Scientist: The target is a UBP-type domain-containing protein, with this sequence: MATCEHVRSLPAQDPAPNTPDGCEECLALGARWVHLRLCLGCGHVGCCDSSPNKHASAHFEKEGHPVARSFEPGEDWRWCFVDELIV

The starting minibinder has this sequence: DEKKLVERGYILVQKYLFSDGDFFHSMLRAKKIPRKVAIKIVKILIKIAKKFYKLAKKNFSAKDKKGRKYKKGFKRAIANLKFLLKKFQQ

Predicted starting complex, target first:
Amino acid sequence: MATCEHVRSLPAQDPAPNTPDGCEECLALGARWVHLRLCLGCGHVGCCDSSPNKHASAHFEKEGHPVARSFEPGEDWRWCFVDELIV
Amino acid sequence: DEKKLVERGYILVQKYLFSDGDFFHSMLRAKKIPRKVAIKIVKILIKIAKKFYKLAKKNFSAKDKKGRKYKKGFKRAIANLKFLLKKFQQ
């Protein structure tokens, strides 16, 4: 399994999701998403790159928080945007 | 030209395998594909990525900035595909 320094900097607990029901920006816009990501730096919930608006990646570009996990039921994998690795 | 082949392989890996983990998400949730078939596909992709890594290593010196980028990308692809394979075999 690949080593990622950014995972080691994360808090022991996942942050509470800011918008548990969907992508924060998409809800405000009335837009659709495909899948959700939870930012492990702050709790932002954003839509994935298969989604029209790609808010999770935009959040990374703006805020620089490197790691998000899947926010879909039954999924525990995480993505490091900086290293481009599942961590 | 092997250098062009490496470059084209890298473009495909970047386009399809490194967009916020979406490929892995799609594979994990794809109920249309039998798990045994998905495992076979992922094993083939690992073999292909390993071949591209070796080809990049052969055709670009350690001092070549593009070569380092390509080798790193193929190593990341291999690592991510191995994670996906492990998930399917659980």

All structures and outcomes here are computed predictions, with no experimental confirmation.

If we adopt D20V in the binder, is it worth keeping?

Colleague: No, predicted binding declines. The binder's D20 sits in a loop, where it forms a salt bridge with target R37, hydrogen bonds to the backbone of target D49, and rests against target C48 and F81. Valine's side chain can make neither polar interaction, which may explain the loss, but the variant's placement is too uncertain to tell.

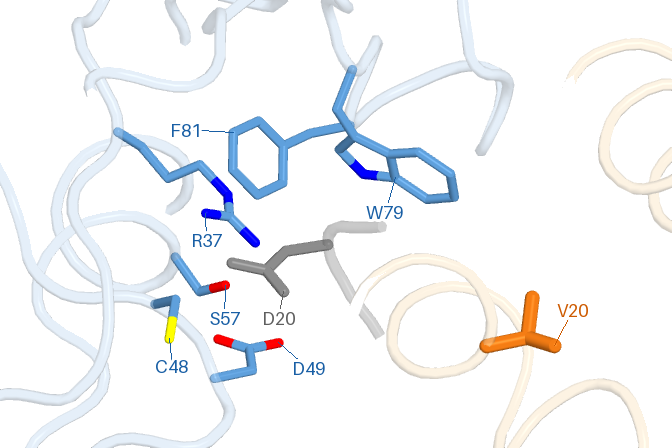
D20V is laid onto the earlier design's pose, with the old side chain in gray, the new one in orange, and target residues including R37, D49 and F81 in blue. Here and below, any dashes link polar atoms that lie close in one sampled model; the text counts only contacts that most of the models share.

Scientist: Would N80M make the binder better or worse?

Colleague: Worse, by prediction. N80, in binder helix 4, hydrogen bonds to the target backbone at E84 and I86 and lies against L85 and I86. The variant has no reliable pose, but methionine lacks the amide that makes those bonds.

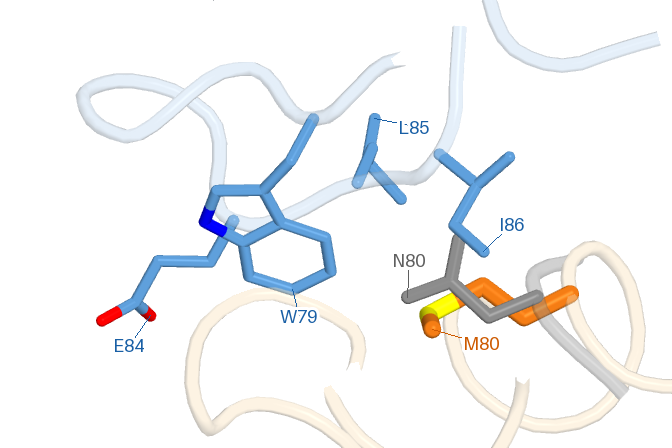
N80M is shown with target W79, E84, L85 and I86.

Scientist: Does N80Y give better affinity than the starting design has?

Colleague: No, predicted affinity is far poorer, and the pose is again uncertain. Tyrosine can hydrogen bond, but its hydroxyl sits beyond a bulky ring, probably too far out to stand in for asparagine. The starting design stays.

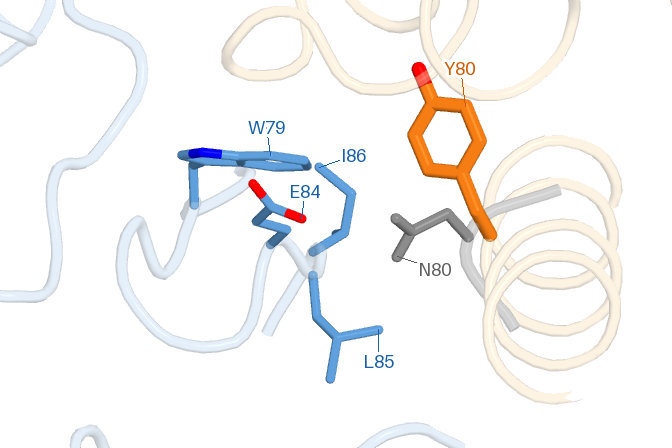
N80Y is shown beside target W79, E84, L85 and I86.

Scientist: Would F18L be worth keeping?

Colleague: Yes, predicted binding improves greatly, making this the best design so far. In the binder's loop, F18 touches target W79 and E84, while leucine keeps only E84. Binder D20 gains contact with W79 and backbone hydrogen bonding to target D49, although binder D22 loses its salt bridge to target R37. The smaller side chain may let the loop settle more favorably.

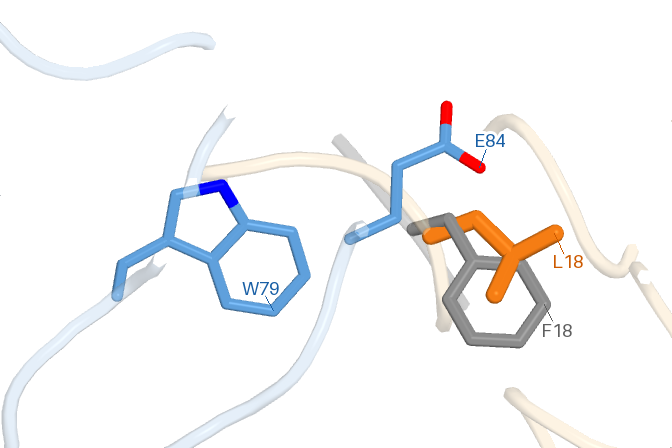
F18L is shown with target W79 and E84.

Scientist: Building on that, would L12F, S19V, D20K and R76K together leave this binder worse at holding the target, or better?

Colleague: Far worse in the prediction. Binder K20 holds none of the aspartate's contacts with target R37, D49, W79 and F81. In binder helix 4, K76 keeps the salt bridge to target E84 but loses the one to D83. Binder position 19 only grazes the target, and position 12 has no lasting contact. I suspect the charge reversal at 20, but this round cannot separate the swaps.

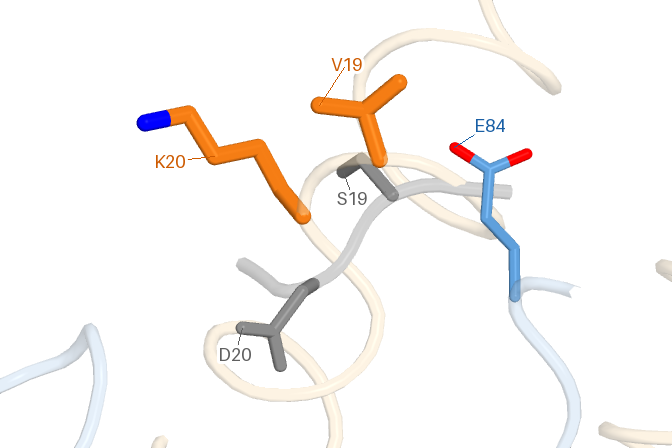
D20K and S19V are shown with target E84, with the old binder laid onto the new pose.

Scientist: Does D20G give better affinity than the best design so far?

Colleague: No, modelled affinity is poorer. Glycine only brushes target R37, D49, W77 and W79. Binder D22 regains its salt bridge to R37, but that apparently cannot make up for the missing side chain and what may be a floppier loop.

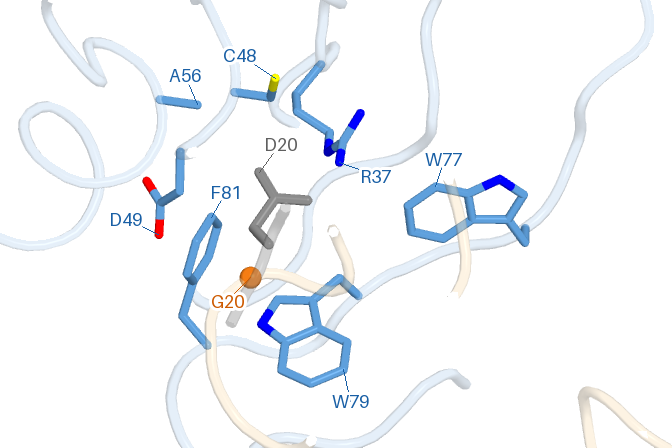
D20G is shown among target residues including R37, D49, W77 and W79.

Scientist: Is a large side chain there, D20Y, worth adopting?

Colleague: No, predicted binding declines sharply. The new contacts cannot be read with confidence, but a neutral ring cannot replace the salt bridge to target R37 and may crowd the site.

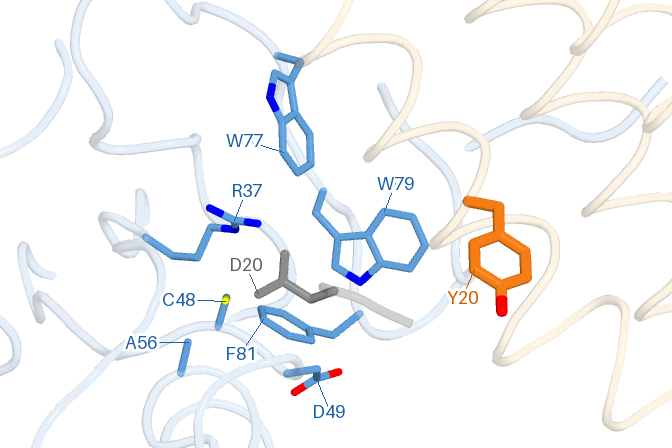
D20Y is laid onto the earlier design's pose near target R37, D49, W79 and F81.

Scientist: Would K86N in the binder help or hurt?

Colleague: Neither, as predicted binding is about the same. This helix 4 position makes no stable target contact with either side chain, which fits the result. The swap is not kept in this round.

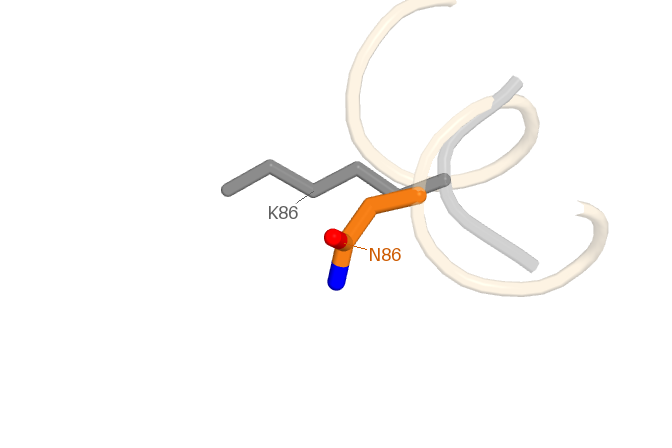
K86N is shown with no target residue close enough to draw.

Scientist: Does Q14K improve affinity?

Colleague: No, expected affinity is about equal, so the best design so far is unchanged. Q14, in binder helix 1, has no lasting target contact, while lysine forms a salt bridge with target E84. The cost of pulling those charges out of water may offset their attraction.

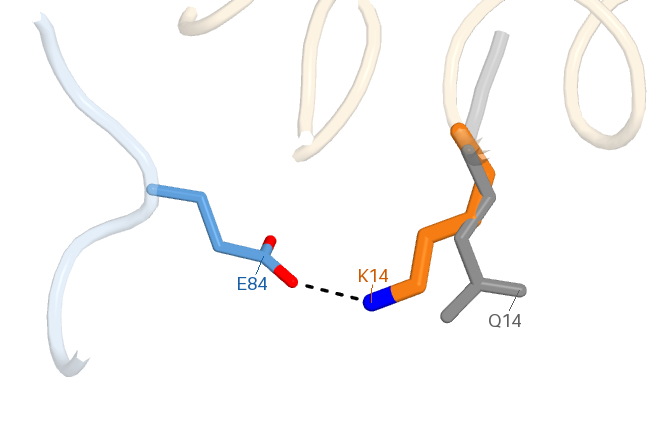
Q14K is shown with target E84.

Scientist: Would F24V be worth keeping?

Colleague: Not especially, since predicted binding barely changes. F24, in binder helix 2, lies against target W77, W79 and I86. Valine loses W79 but keeps the others, and the backbone of binder S19 gains a hydrogen bond to W79. A smaller hydrophobic side chain seems sufficient, though F24 stays in this round.

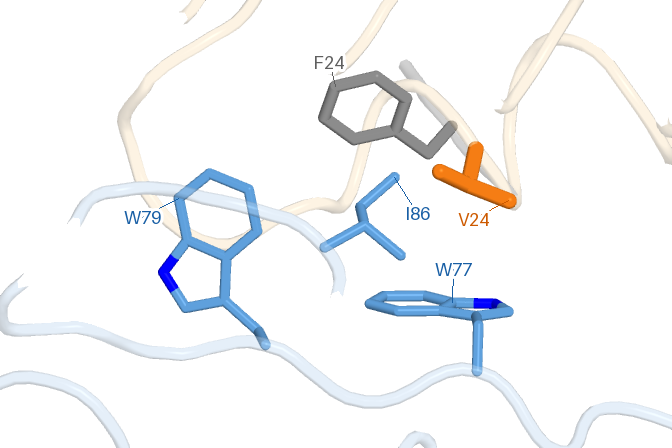
F24V is shown with target W77, W79 and I86.

Scientist: What if Q14K, F24V and K86N are combined with H25T? Better or worse?

Colleague: Better, by prediction, and all four swaps carry forward in the best design so far. In binder helix 2, H25 hydrogen bonds to target H35 and E75, whereas threonine gives those up and rests against target W77. Binder K14 pairs with target E84, V24 only skims target I86, and binder N86 has no steady partner. In the loop, the backbones of binder S19 and D20 gain hydrogen bonds to target W79 and R37, respectively. The other three swaps are each neutral alone, so the gain could come from H25T or from the combination.

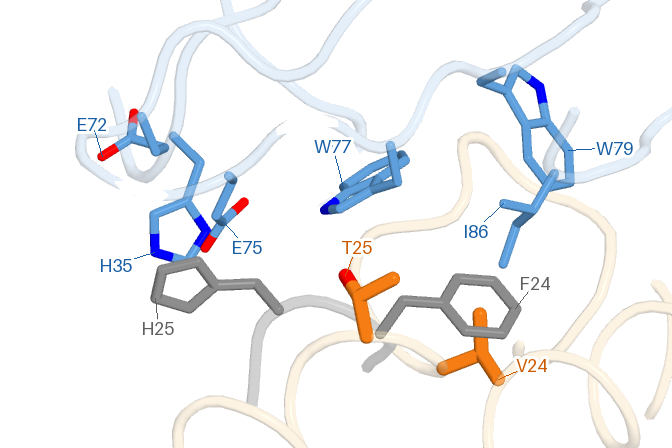
H25T and F24V are shown with target H35, E72, E75, W77, W79 and I86.

Scientist: Does D20K alone give this design better affinity?

Colleague: No, computed affinity is far poorer. Aspartate sits close to the like charge of target D49, and lysine turns that into a salt bridge. However, it loses the bridge to target R37 and the hydrogen bonds to R37 and the D49 backbone. Those interactions appear to matter more than relieving the repulsion.

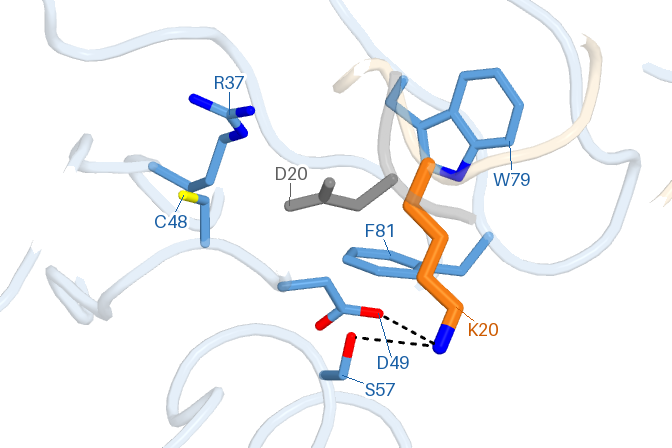
D20K is shown among target residues including R37, D49, W79 and F81.

Scientist: If we adopt G21Y, is it worth keeping?

Colleague: No, predicted binding declines. G21, in the binder's loop, lightly touches target R37, W77 and W79, while tyrosine lies against target S50. The backbone hydrogen bonds from binder S19 to W79 and binder D20 to R37 disappear, suggesting that the loop shifts to accommodate the ring.

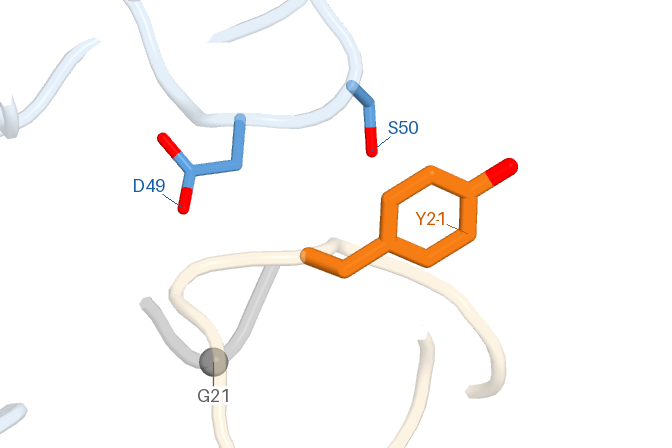
G21Y is shown with target D49 and S50, with the old binder laid onto the new pose.

Scientist: Would L18K, S19R, D20M and N80F together be better or worse?

Colleague: Far worse in the prediction, with no dependable placement on the target. The swaps remove both the carboxylate that pairs with target R37 and the amide that bonds to the target backbone at E84 and I86. Either loss could hurt, as could the new positive charges, but none is isolated here.

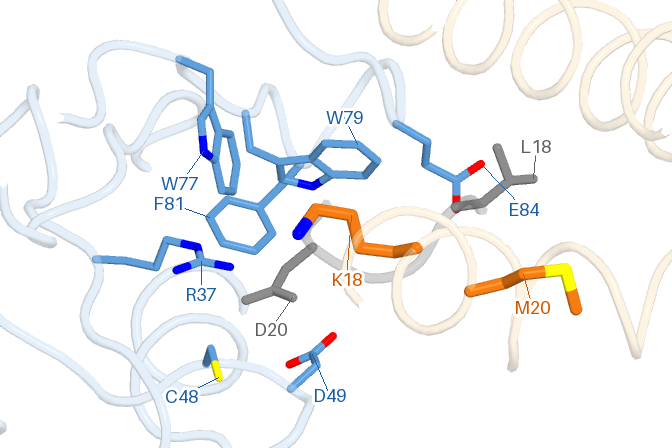
D20M and L18K are laid onto the earlier design's pose near target R37, D49, W79 and E84.

Scientist: Do S19A, D20R, D22E and T25H together give better affinity?

Colleague: No, predicted affinity is much poorer. Binder R20 reaches target S57 and E61 but loses R37, and binder A19 loses the serine's contacts with target D49 and W79. Binder E22 still pairs with R37, while binder H25 hydrogen bonds to target R37 and E75. The new bonds apparently do not replace the loop's old ones, though no single swap can be blamed.

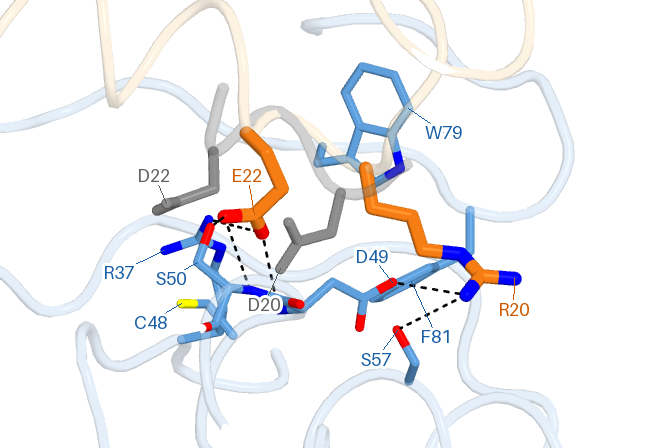
D20R and D22E are shown with target residues including R37, D49, S50 and S57.

Scientist: Would the set L18F, D20E, T25F and F83Y be worth keeping?

Colleague: No, modelled binding falls steeply. Binder E20 keeps the salt bridge to target R37, F18 still touches target E84, and Y83 retains target W77 and I86. Binder F25 spreads across target W77, W79 and I86. Binder S19 does lose its hold on target D49 and W79, but the contacts do not clearly explain so large a drop. Every swap adds bulk, so crowding is possible.

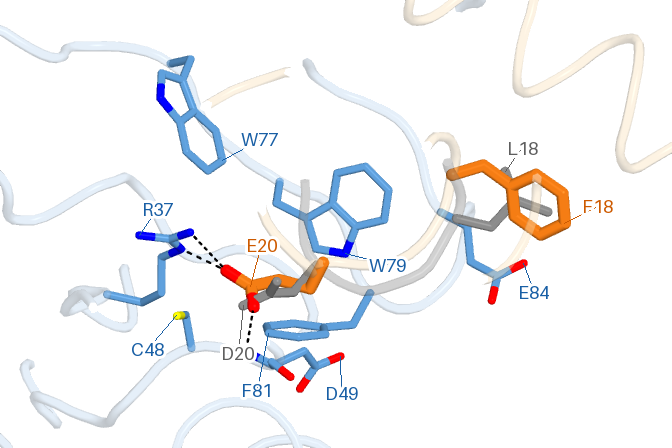
D20E and L18F are shown with target residues including R37, D49, W79 and E84.

Scientist: Would L18P weaken or strengthen the binder's grip on the target?

Colleague: Weaken it greatly, by prediction. Proline gives up leucine's contact with target E84 and only grazes target S50. Binder S19 loses contact with target D49, and the binder's D20 backbone loses its bond to target R37. Proline's restricted backbone probably bends the loop away from its favored shape.

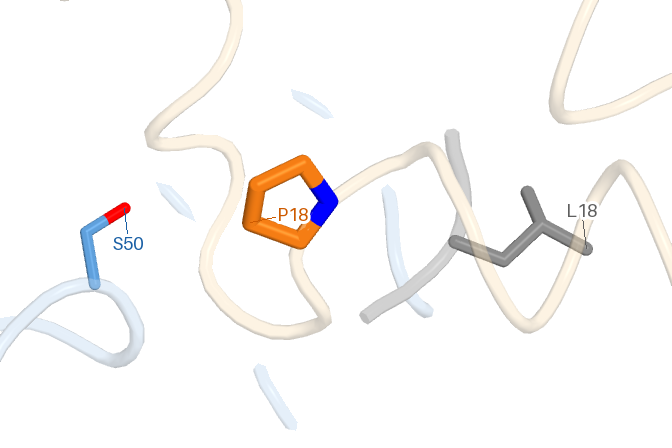
L18P is shown with target S50, with the old binder laid onto the new pose.

Scientist: Does L17P give better affinity than the best design so far?

Colleague: No, expected affinity is far poorer. Both leucine and proline only brush target W79, so direct contact explains little. Proline lacks a backbone NH and may distort binder helix 1 just before the loop. That would fit binder S19 and D22 no longer resting against target D49 and H35, respectively.

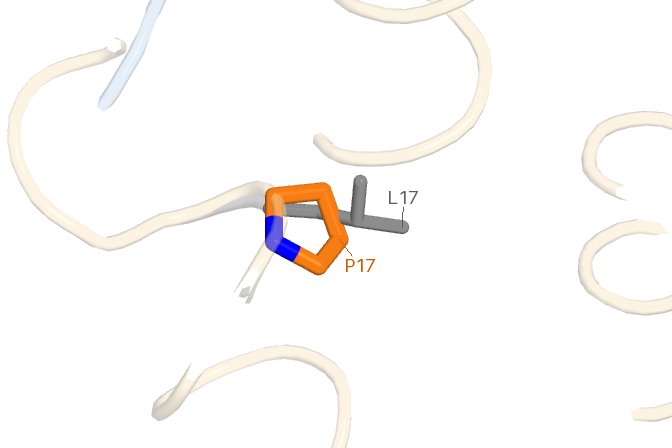
L17P is shown with no target residue near enough to draw.

Scientist: Which design ranks highest overall?

Colleague: The one carrying Q14K, F18L, F24V, H25T and K86N, which has a confidently modelled interface and is predicted to bind far better than the start. Its sequence is: DEKKLVERGYILVKKYLLSDGDFVTSMLRAKKIPRKVAIKIVKILIKIAKKFYKLAKKNFSAKDKKGRKYKKGFKRAIANLKFLLNKFQQ

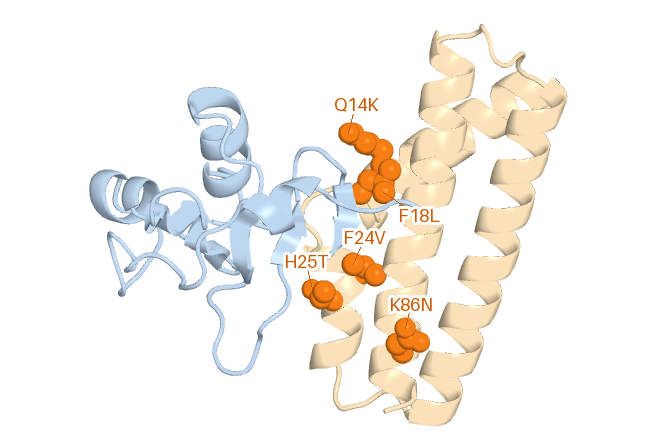
The whole final complex is shown with the target in pale blue, the binder in pale orange, and the side chains that differ from the start as orange spheres.

Scientist: So what does this target want from a binder?

Colleague: The predictions favor short polar side chains at two binder positions. Aspartate at 20 pairs with target R37 and bonds to the D49 backbone, and every variant replacing it fares worse. Asparagine at 80 bonds to the target backbone at E84 and I86, and outranks methionine and tyrosine. In the binder's loop, they favor leucine at 18 over phenylalanine or proline, and glycine at 21 over tyrosine.

Around these, binder D22 engages target H35, R37 and S50, binder R29 and R76 meet the target's acidic E75, D83 and E84, and binder F83 covers target W77 and I86, though none of these is varied alone. Small side chains at binder 24 and 25 are favored as part of a combination.

The predictions argue against proline at binder 17 or 18, added bulk in the loop, and a positive charge at 20. A new salt bridge is not enough by itself to improve predicted binding, especially when it costs the loop its hold on target R37.